# Shaping a minibinder against an MSP domain

The surface covered by this binder consisted mainly of β-strands and neighbouring loops, where hydrophobic side chains lay among charged ones. It belonged to an MSP domain-containing protein from Soboliphyme baturini.

Target sequence: MTGLQLEPGKRVSFNAPFLAKQKTAIRLTNKENWPIMYRISLTSPKRYNIDKMNGTLAVEASTLVVIYLNALKFREGMRDVITIEYCRIPQDYSLKFDEKFLSESDVVLRRTLPVHFNL

Starting minibinder, 82 residues: DDEEELKLNLTKESIERFIQKIVEYFKENGAEIEEEGAEILRKFGKKNKGKIVPKEEFVSVLIKVKPDFEEVARNLPYYVGN

Folding the sequences together gives this model.
Amino acid sequence: MTGLQLEPGKRVSFNAPFLAKQKTAIRLTNKENWPIMYRISLTSPKRYNIDKMNGTLAVEASTLVVIYLNALKFREGMRDVITIEYCRIPQDYSLKFDEKFLSESDVVLRRTLPVHFNL
Amino acid sequence: DDEEELKLNLTKESIERFIQKIVEYFKENGAEIEEEGAEILRKFGKKNKGKIVPKEEFVSVLIKVKPDFEEVARNLPYYVGN
């Protein structure tokens, strides 16, 4: 397997009722043959708090990203997506996240996870 | 693999850099890409600049350019333009 492994790999779920803040986590595992830097975004960022929006991962390293869903009034048709973008960190480069480096890369790898609201 | 996507932040100026990085990578792995193959890659970059494409679509183009080097194509490091 290559790329960025996500657990869960298909979707992130939250449960009704949505009257109080909830949390879940995604485990990111770097299955590339080189260290990566990554950043996380959401289509509706105001509904969420995330413990870390970016970072780096050595080869085969894992991290947990905790995602908090704020209280909300559920509406049919809400379509939130979590996006994880990443790129290789070159051998002689700093092992710290560098927003400019990632943003200026000609090609960025992406994984997406839809958010599912269990009613 | 089929769930991964590429965001192609390519501009008119960076397309040639992108192609040269791919050509160098293949050469380092024993596969010389001829000018005809480089032109196929250039057309792909021009068509898709500024877009998000499935990774498998790009891998298919690389395999078309060098059919005997599928493993090399699938391991492209995808860091260009730095």

All structures and binding effects described here were computed rather than measured, so however reasonable they seem, they remain predictions. Each variant was made from the best design so far, called the reference, and compared with it. Replacements were carried forward only where stated.

## 1. R17Y

Arg17, in the binder's first helix, formed a salt bridge with target Asp106. With tyrosine there, the modelled interface deteriorated sharply. The binder could not be placed reliably, possibly because a neutral ring cannot supply the charge that paired with the aspartate.

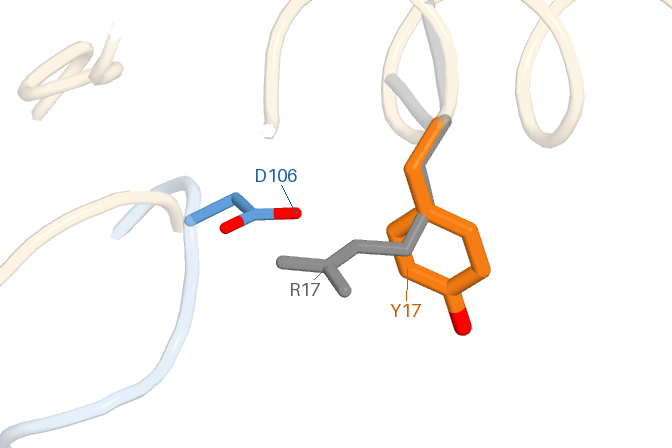
R17Y near target Asp106, with the variant overlaid on the earlier pose; the old side chain is gray, the new one orange and target residues blue. These views use one predicted model apiece and draw its polar contacts as dashes; the text follows the consensus of the predictions, so the two can differ.

## 2. Y78F

Tyr78, in the binder's C-terminal loop, rested against target Val107 and Leu109. Removing its hydroxyl left the modelled interface essentially unchanged. Phe78 kept both contacts, suggesting that the ring sufficed for this hydrophobic patch, although binder Tyr79 lost its packing against target Arg88.

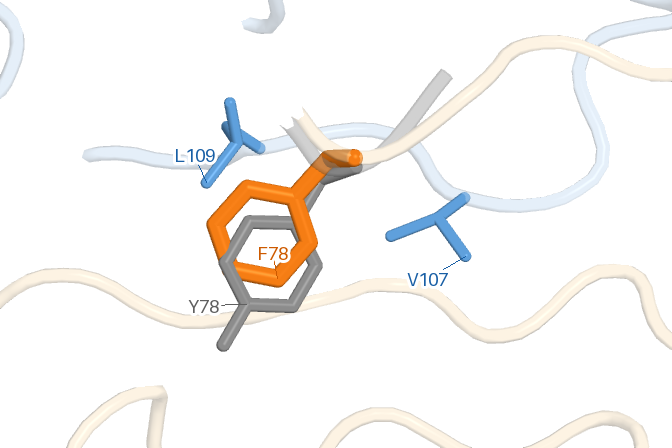
Y78F beside target Val107 and Leu109.

## 3. N82L

The binder's terminal residue, Asn82, lay against target Phe101. Leucine made the modelled interface much worse. Despite being more hydrophobic, it found no lasting partner on the target, so this chain end may be better suited to a polar side chain.

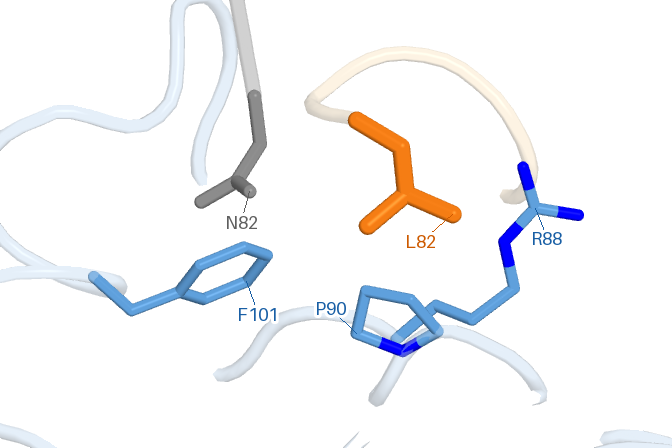
N82L with target Arg88, Pro90 and Phe101, the old binder overlaid on the new pose.

## 4. S14P and R17Y

In the binder's first helix, Ser14 grazed target Asp106 while Arg17 paired with its charge. The double replacement caused a large deterioration in the modelled interface, and no dependable binding pose emerged. Proline can disturb a helix, but R17Y alone had been similarly damaging, leaving the effect of S14P unknown.

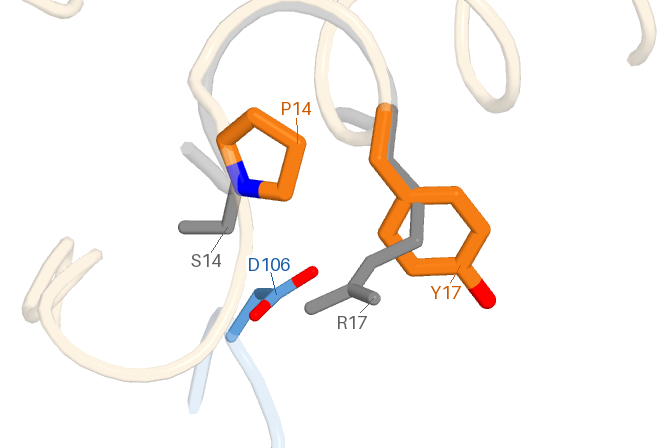
S14P and R17Y near target Asp106, the variant overlaid on the earlier pose.

## 5. Y79K

Tyr79, in the binder's C-terminal loop, lay against target Arg88 and hydrogen-bonded to it. The modelled interface deteriorated with lysine in its place. Lys79 made only glancing contact with the arginine, plausibly because their positive charges repelled each other.

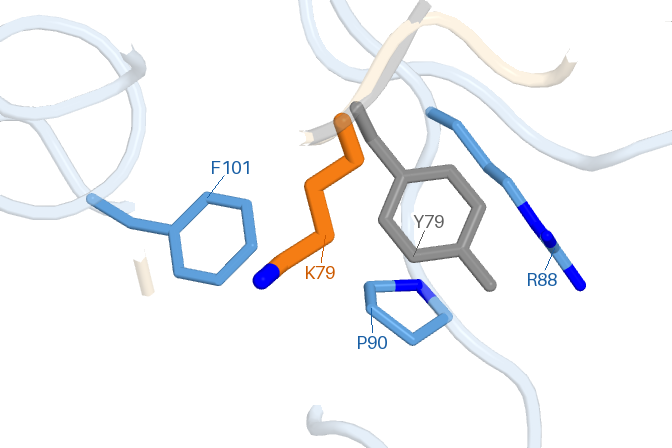
Y79K with target Arg88, Pro90 and Phe101.

## 6. I52F and K55N

Ile52, in the binder's second strand, leaned on target Arg110, and Lys55, in its third helix, brushed target Thr2 and Leu109. Together the replacements severely degraded the modelled interface, leaving the binder's placement uncertain. Crowding by the larger ring or loss of the lysine could have been responsible, but the two were not separated.

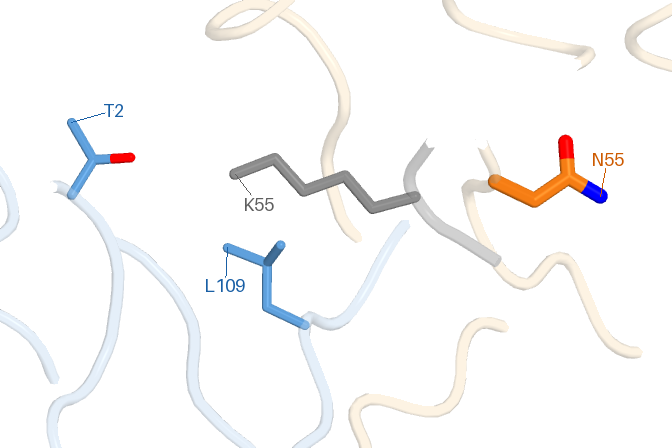
K55N near target Thr2 and Leu109, the variant overlaid on the earlier pose.

## 7. K7F

Lys7, in the binder's first strand, shared a backbone hydrogen bond with target Val108 and lay along target Arg110. The modelled interface held roughly steady with phenylalanine. Phe7 packed against Val108 and preserved the backbone bond, which may explain the tolerance. Elsewhere, binder Asn75 gained a hydrogen bond to target Asn33, while binder Glu3 lost its salt bridge to target Arg111.

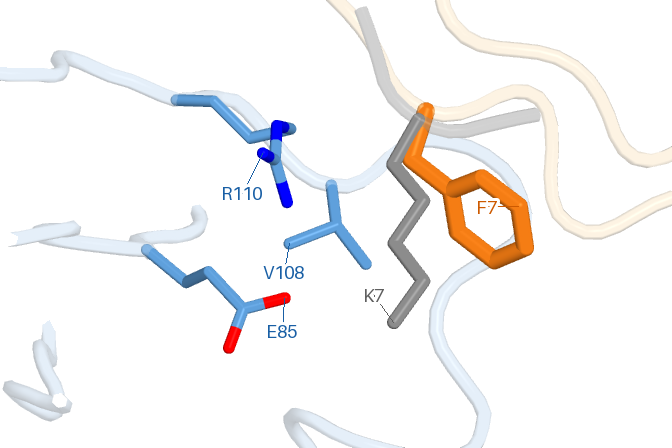
K7F with target Glu85, Val108 and Arg110.

## 8. Y79Q

Glutamine replaced binder Tyr79, the loop residue that packed against and hydrogen-bonded to target Arg88. The modelled interface improved, and this variant became the reference.

Gln79 still lay against Arg88, now hydrogen-bonding through its own backbone, and binder Glu4 gained contact with target Gly3. A flexible, neutral side chain may have let the loop settle beside the arginine without tyrosine's bulk or lysine's repulsion.

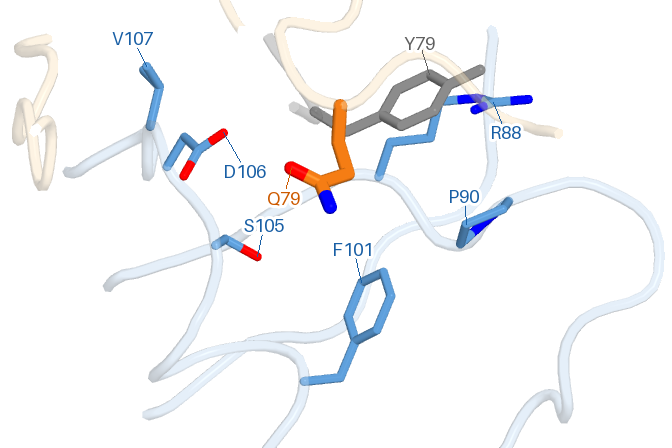
Y79Q among target Arg88, Pro90, Phe101, Ser105, Asp106 and Val107.

## 9. L8Y

Leu8, in the binder's first strand, made hydrophobic contact with target Val107. A steep deterioration of the modelled interface followed its replacement. No trustworthy pose was found; perhaps the larger, polar-tipped tyrosine did not fit where the two strands met.

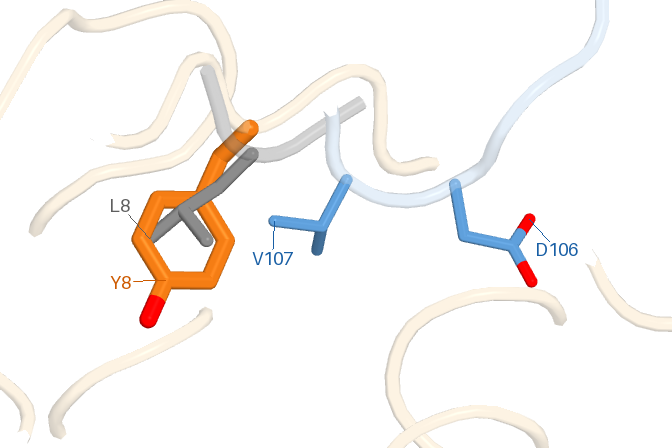
L8Y near target Asp106 and Val107.

## 10. F18L and G81M

Phe18, in the binder's first helix, touched target Val107, while Gly81, in its terminal loop, skimmed target Arg88 and Pro90. The modelled interface deteriorated greatly. Both new side chains reached Val107, and binder Asn82 met target Ser105, although binder Glu4 lost contact with target Gly3. These contacts did not explain so large a decline or single out either replacement.

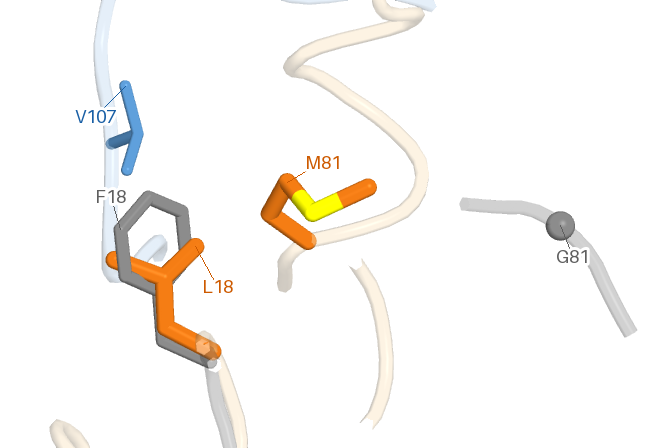
F18L and G81M around target Val107, the old binder overlaid on the new pose.

## 11. E5R and K7A

In the reference's first strand, Glu5 formed a salt bridge with target Arg110, while Lys7 touched that arginine and paired with target Glu85. Replacing both worsened the modelled interface.

Their backbone hydrogen bonds to target Arg110 and Val108 survived, and binder Asn75 gained a hydrogen bond to target Asn33, but both salt bridges vanished. Placing arginine beside Arg110 was a plausible cause, though alanine may also have contributed.

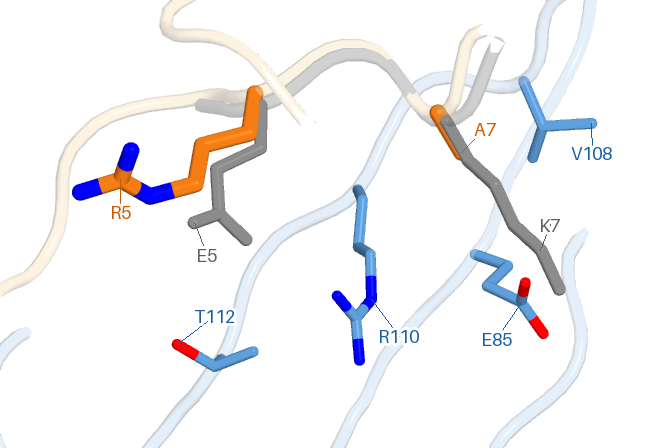
E5R and K7A with target Glu85, Val108, Arg110 and Thr112.

## 12. L10E and R17Y

Binder Leu10, in the loop after the first strand, sat against target Asp106, the salt-bridge partner of binder Arg17. This pair made the modelled interface far worse, with no reliable docking arrangement. Adding a negative charge near the aspartate while removing a positive one was probably unfavorable, although R17Y alone could account for the result.

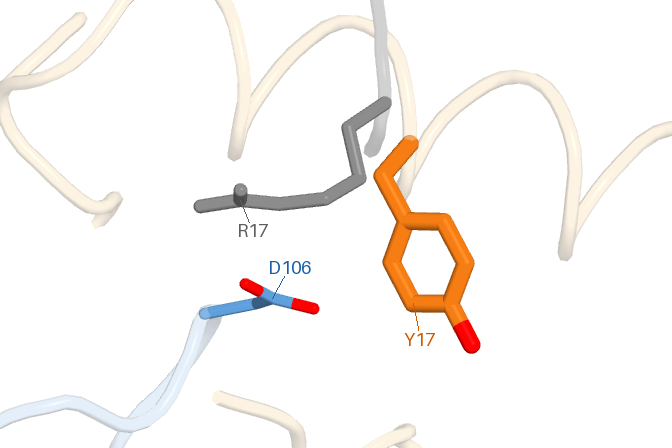
R17Y near target Asp106.

## 13. N75I and P77K

Asn75, in the binder's fourth helix, lightly touched target Asn33 and Trp34; Pro77, in the following loop, rested on target Trp34 and Arg88. The modelled interface deteriorated markedly.

Ile75 had no persistent contact, Lys77 only grazed target Thr2, and binder Tyr78 came away from target Val107 and Leu109. Losing proline's rigidity might have displaced the loop, but neither replacement was tested alone.

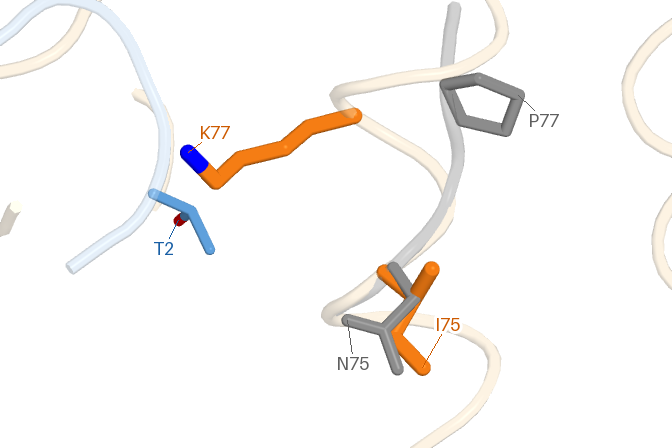
N75I and P77K with target Thr2, the old binder overlaid on the new pose.

## 14. K7E

This replacement reversed the charge of binder Lys7, which paired with target Glu85 and lay along target Arg110. There was no appreciable change in the modelled interface. Glu7 sat near the like-charged Glu85, but it kept the backbone bond to target Val108 and added packing there, perhaps offsetting the repulsion.

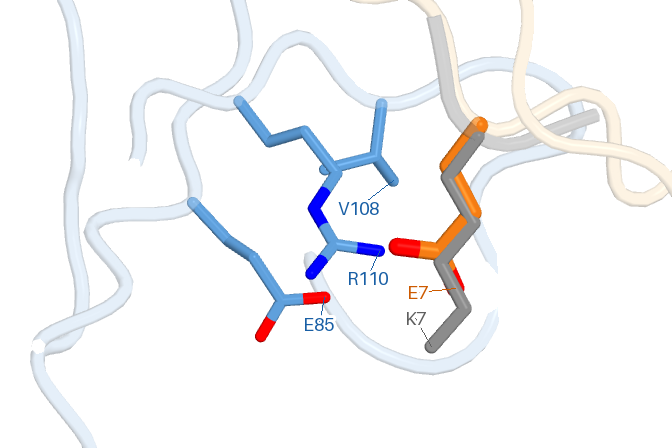
K7E with target Glu85, Val108 and Arg110.

## 15. E3D

Glu3, in the binder's N-terminal loop, formed a salt bridge with target Arg111. Shortening it left the modelled interface about where it was. Asp3 paired with target Lys10 instead, apparently trading one charge pair for another of similar value.

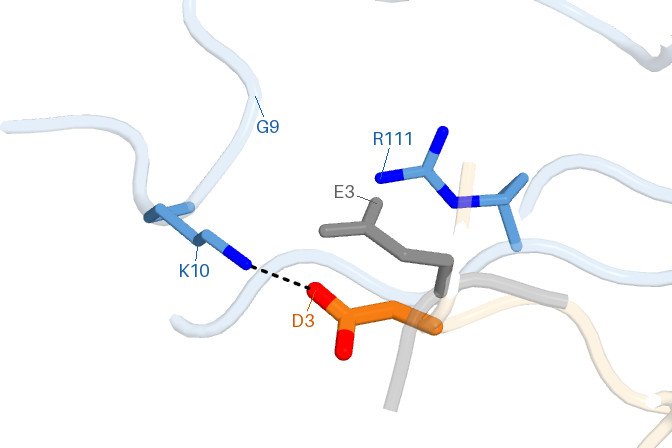
E3D with target Gly9, Lys10 and Arg111.

## 16. E3D and V80F

In the binder's two terminal loops, Glu3 paired with target Arg111 and Val80 scarcely reached target Arg88. With both replaced, the modelled interface improved, and both joined Y79Q in the new reference.

Asp3 again paired with target Lys10. Phe80 lay against target Asp106 and Val107 and made a backbone-to-backbone hydrogen bond with Asp106. Binder Gln79 and Asn82 gained hydrogen bonds to target Arg88 and the Glu104 backbone, respectively. Meanwhile, binder Glu4, Pro77 and Tyr78 lost their respective contacts with target Gly3, Trp34 and Val107.

Because E3D alone had changed little, V80F probably supplied the gain, its broad ring helping to seat the loop against the target.

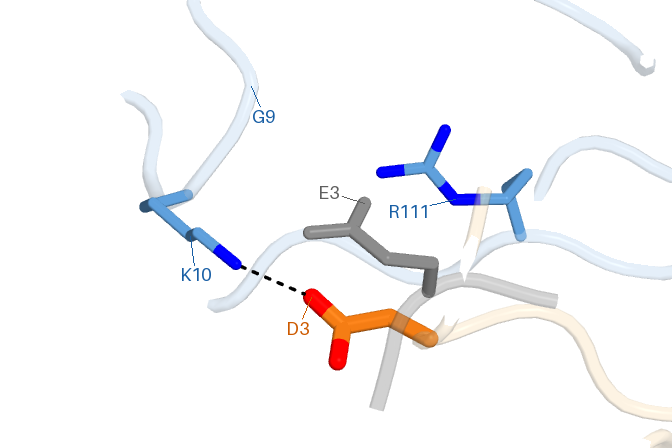
E3D beside target Gly9, Lys10 and Arg111.

## 17. K7E and S60Q

Binder Lys7 now retained only its backbone bond to target Val108, and Ser60, in the binder's third helix, had no regular target contact. The modelled interface deteriorated when both were replaced.

Glu7 kept that bond, touched Val108 and formed a salt bridge with target Arg110, but lay near target Glu85. Gln60 still had no partner, and binder Asn82 exchanged its bond to target Glu104 for contact with target Phe101. These mixed changes offered no clear cause.

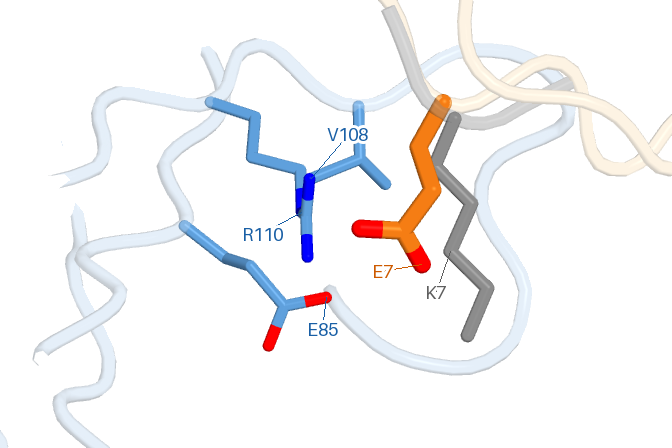
K7E beside target Glu85, Val108 and Arg110.

## 18. K7E

Binder Lys7, backbone-bonded to target Val108, was next replaced alone. The modelled interface deteriorated sharply. Glu7 kept the bond and touched target Val108 and Arg110, but sat near target Glu85 without a compensating salt bridge.

The same like-charge pairing had been tolerated in variant 14, so repulsion alone did not explain the result. The replacement's effect apparently depended on the rest of the binder.

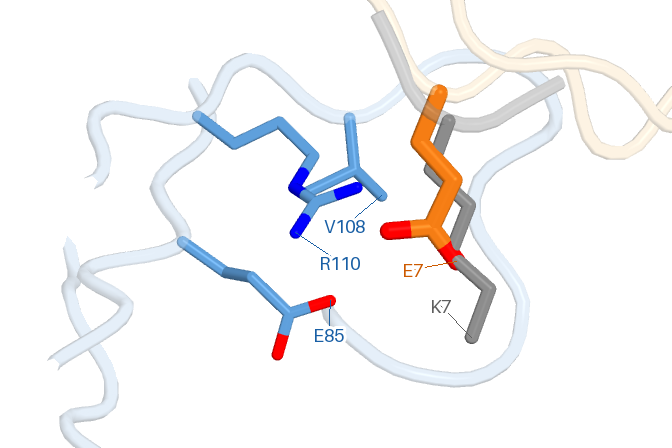
K7E among target Glu85, Val108 and Arg110.

## 19. G81R

Gly81, in the binder's terminal loop, made faint contact with target Phe101 and Ser105. Arginine brought a large deterioration in the modelled interface. It lay against Phe101, while binder Asn82 lost its hydrogen bond to the backbone of target Glu104. The loop may have needed glycine's small size or flexibility, which would also fit variant 10.

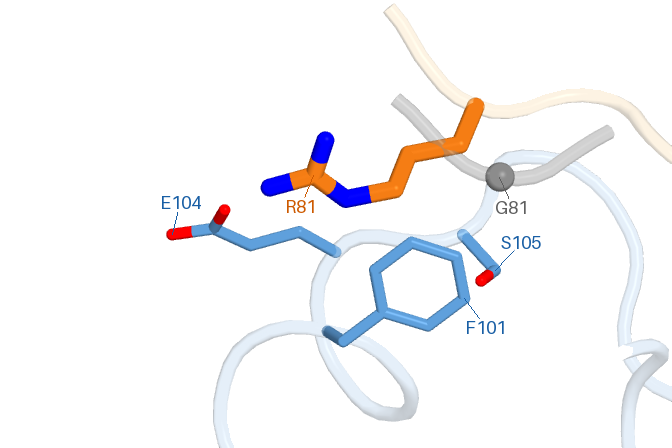
G81R with target Phe101, Glu104 and Ser105.

## The resulting design and what the target favored

The best design was variant 16, carrying E3D, Y79Q and V80F. Its modelled interface was greatly improved over the start and was predicted with confidence.

Final sequence: DDDEELKLNLTKESIERFIQKIVEYFKENGAEIEEEGAEILRKFGKKNKGKIVPKEEFVSVLIKVKPDFEEVARNLPYQFGN

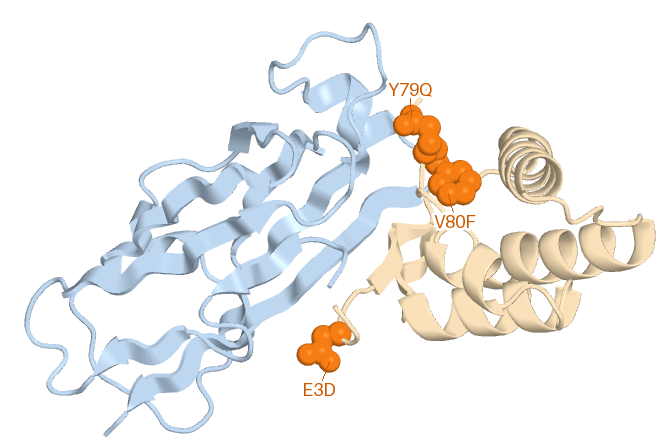
The whole final complex, with the target pale blue, the binder pale orange and side chains that differ from the start as orange spheres.

The predictions favored a binder strand paired with the target's, with binder Glu5, Lys7 and Asn9 making backbone bonds to target Arg110, Val108 and Asp106. Hydrophobic binder residues Leu6, Leu8, Phe18 and Tyr78 covered the target's Val107 and Leu109 patch, with phenylalanine serving about equally at position 78. Around it, binder Glu5 and Arg17 complemented the charges of target Arg110 and Asp106, and either acidic residue suited binder position 3.

In the binder's terminal loop, the predictions favored neutral glutamine at 79, an aromatic ring at 80, glycine at 81 and polar asparagine at 82. They disfavored tyrosine at binder positions 8 and 17, lysine at 79, arginine at 81, leucine at 82 and, in the final design, glutamate at 7.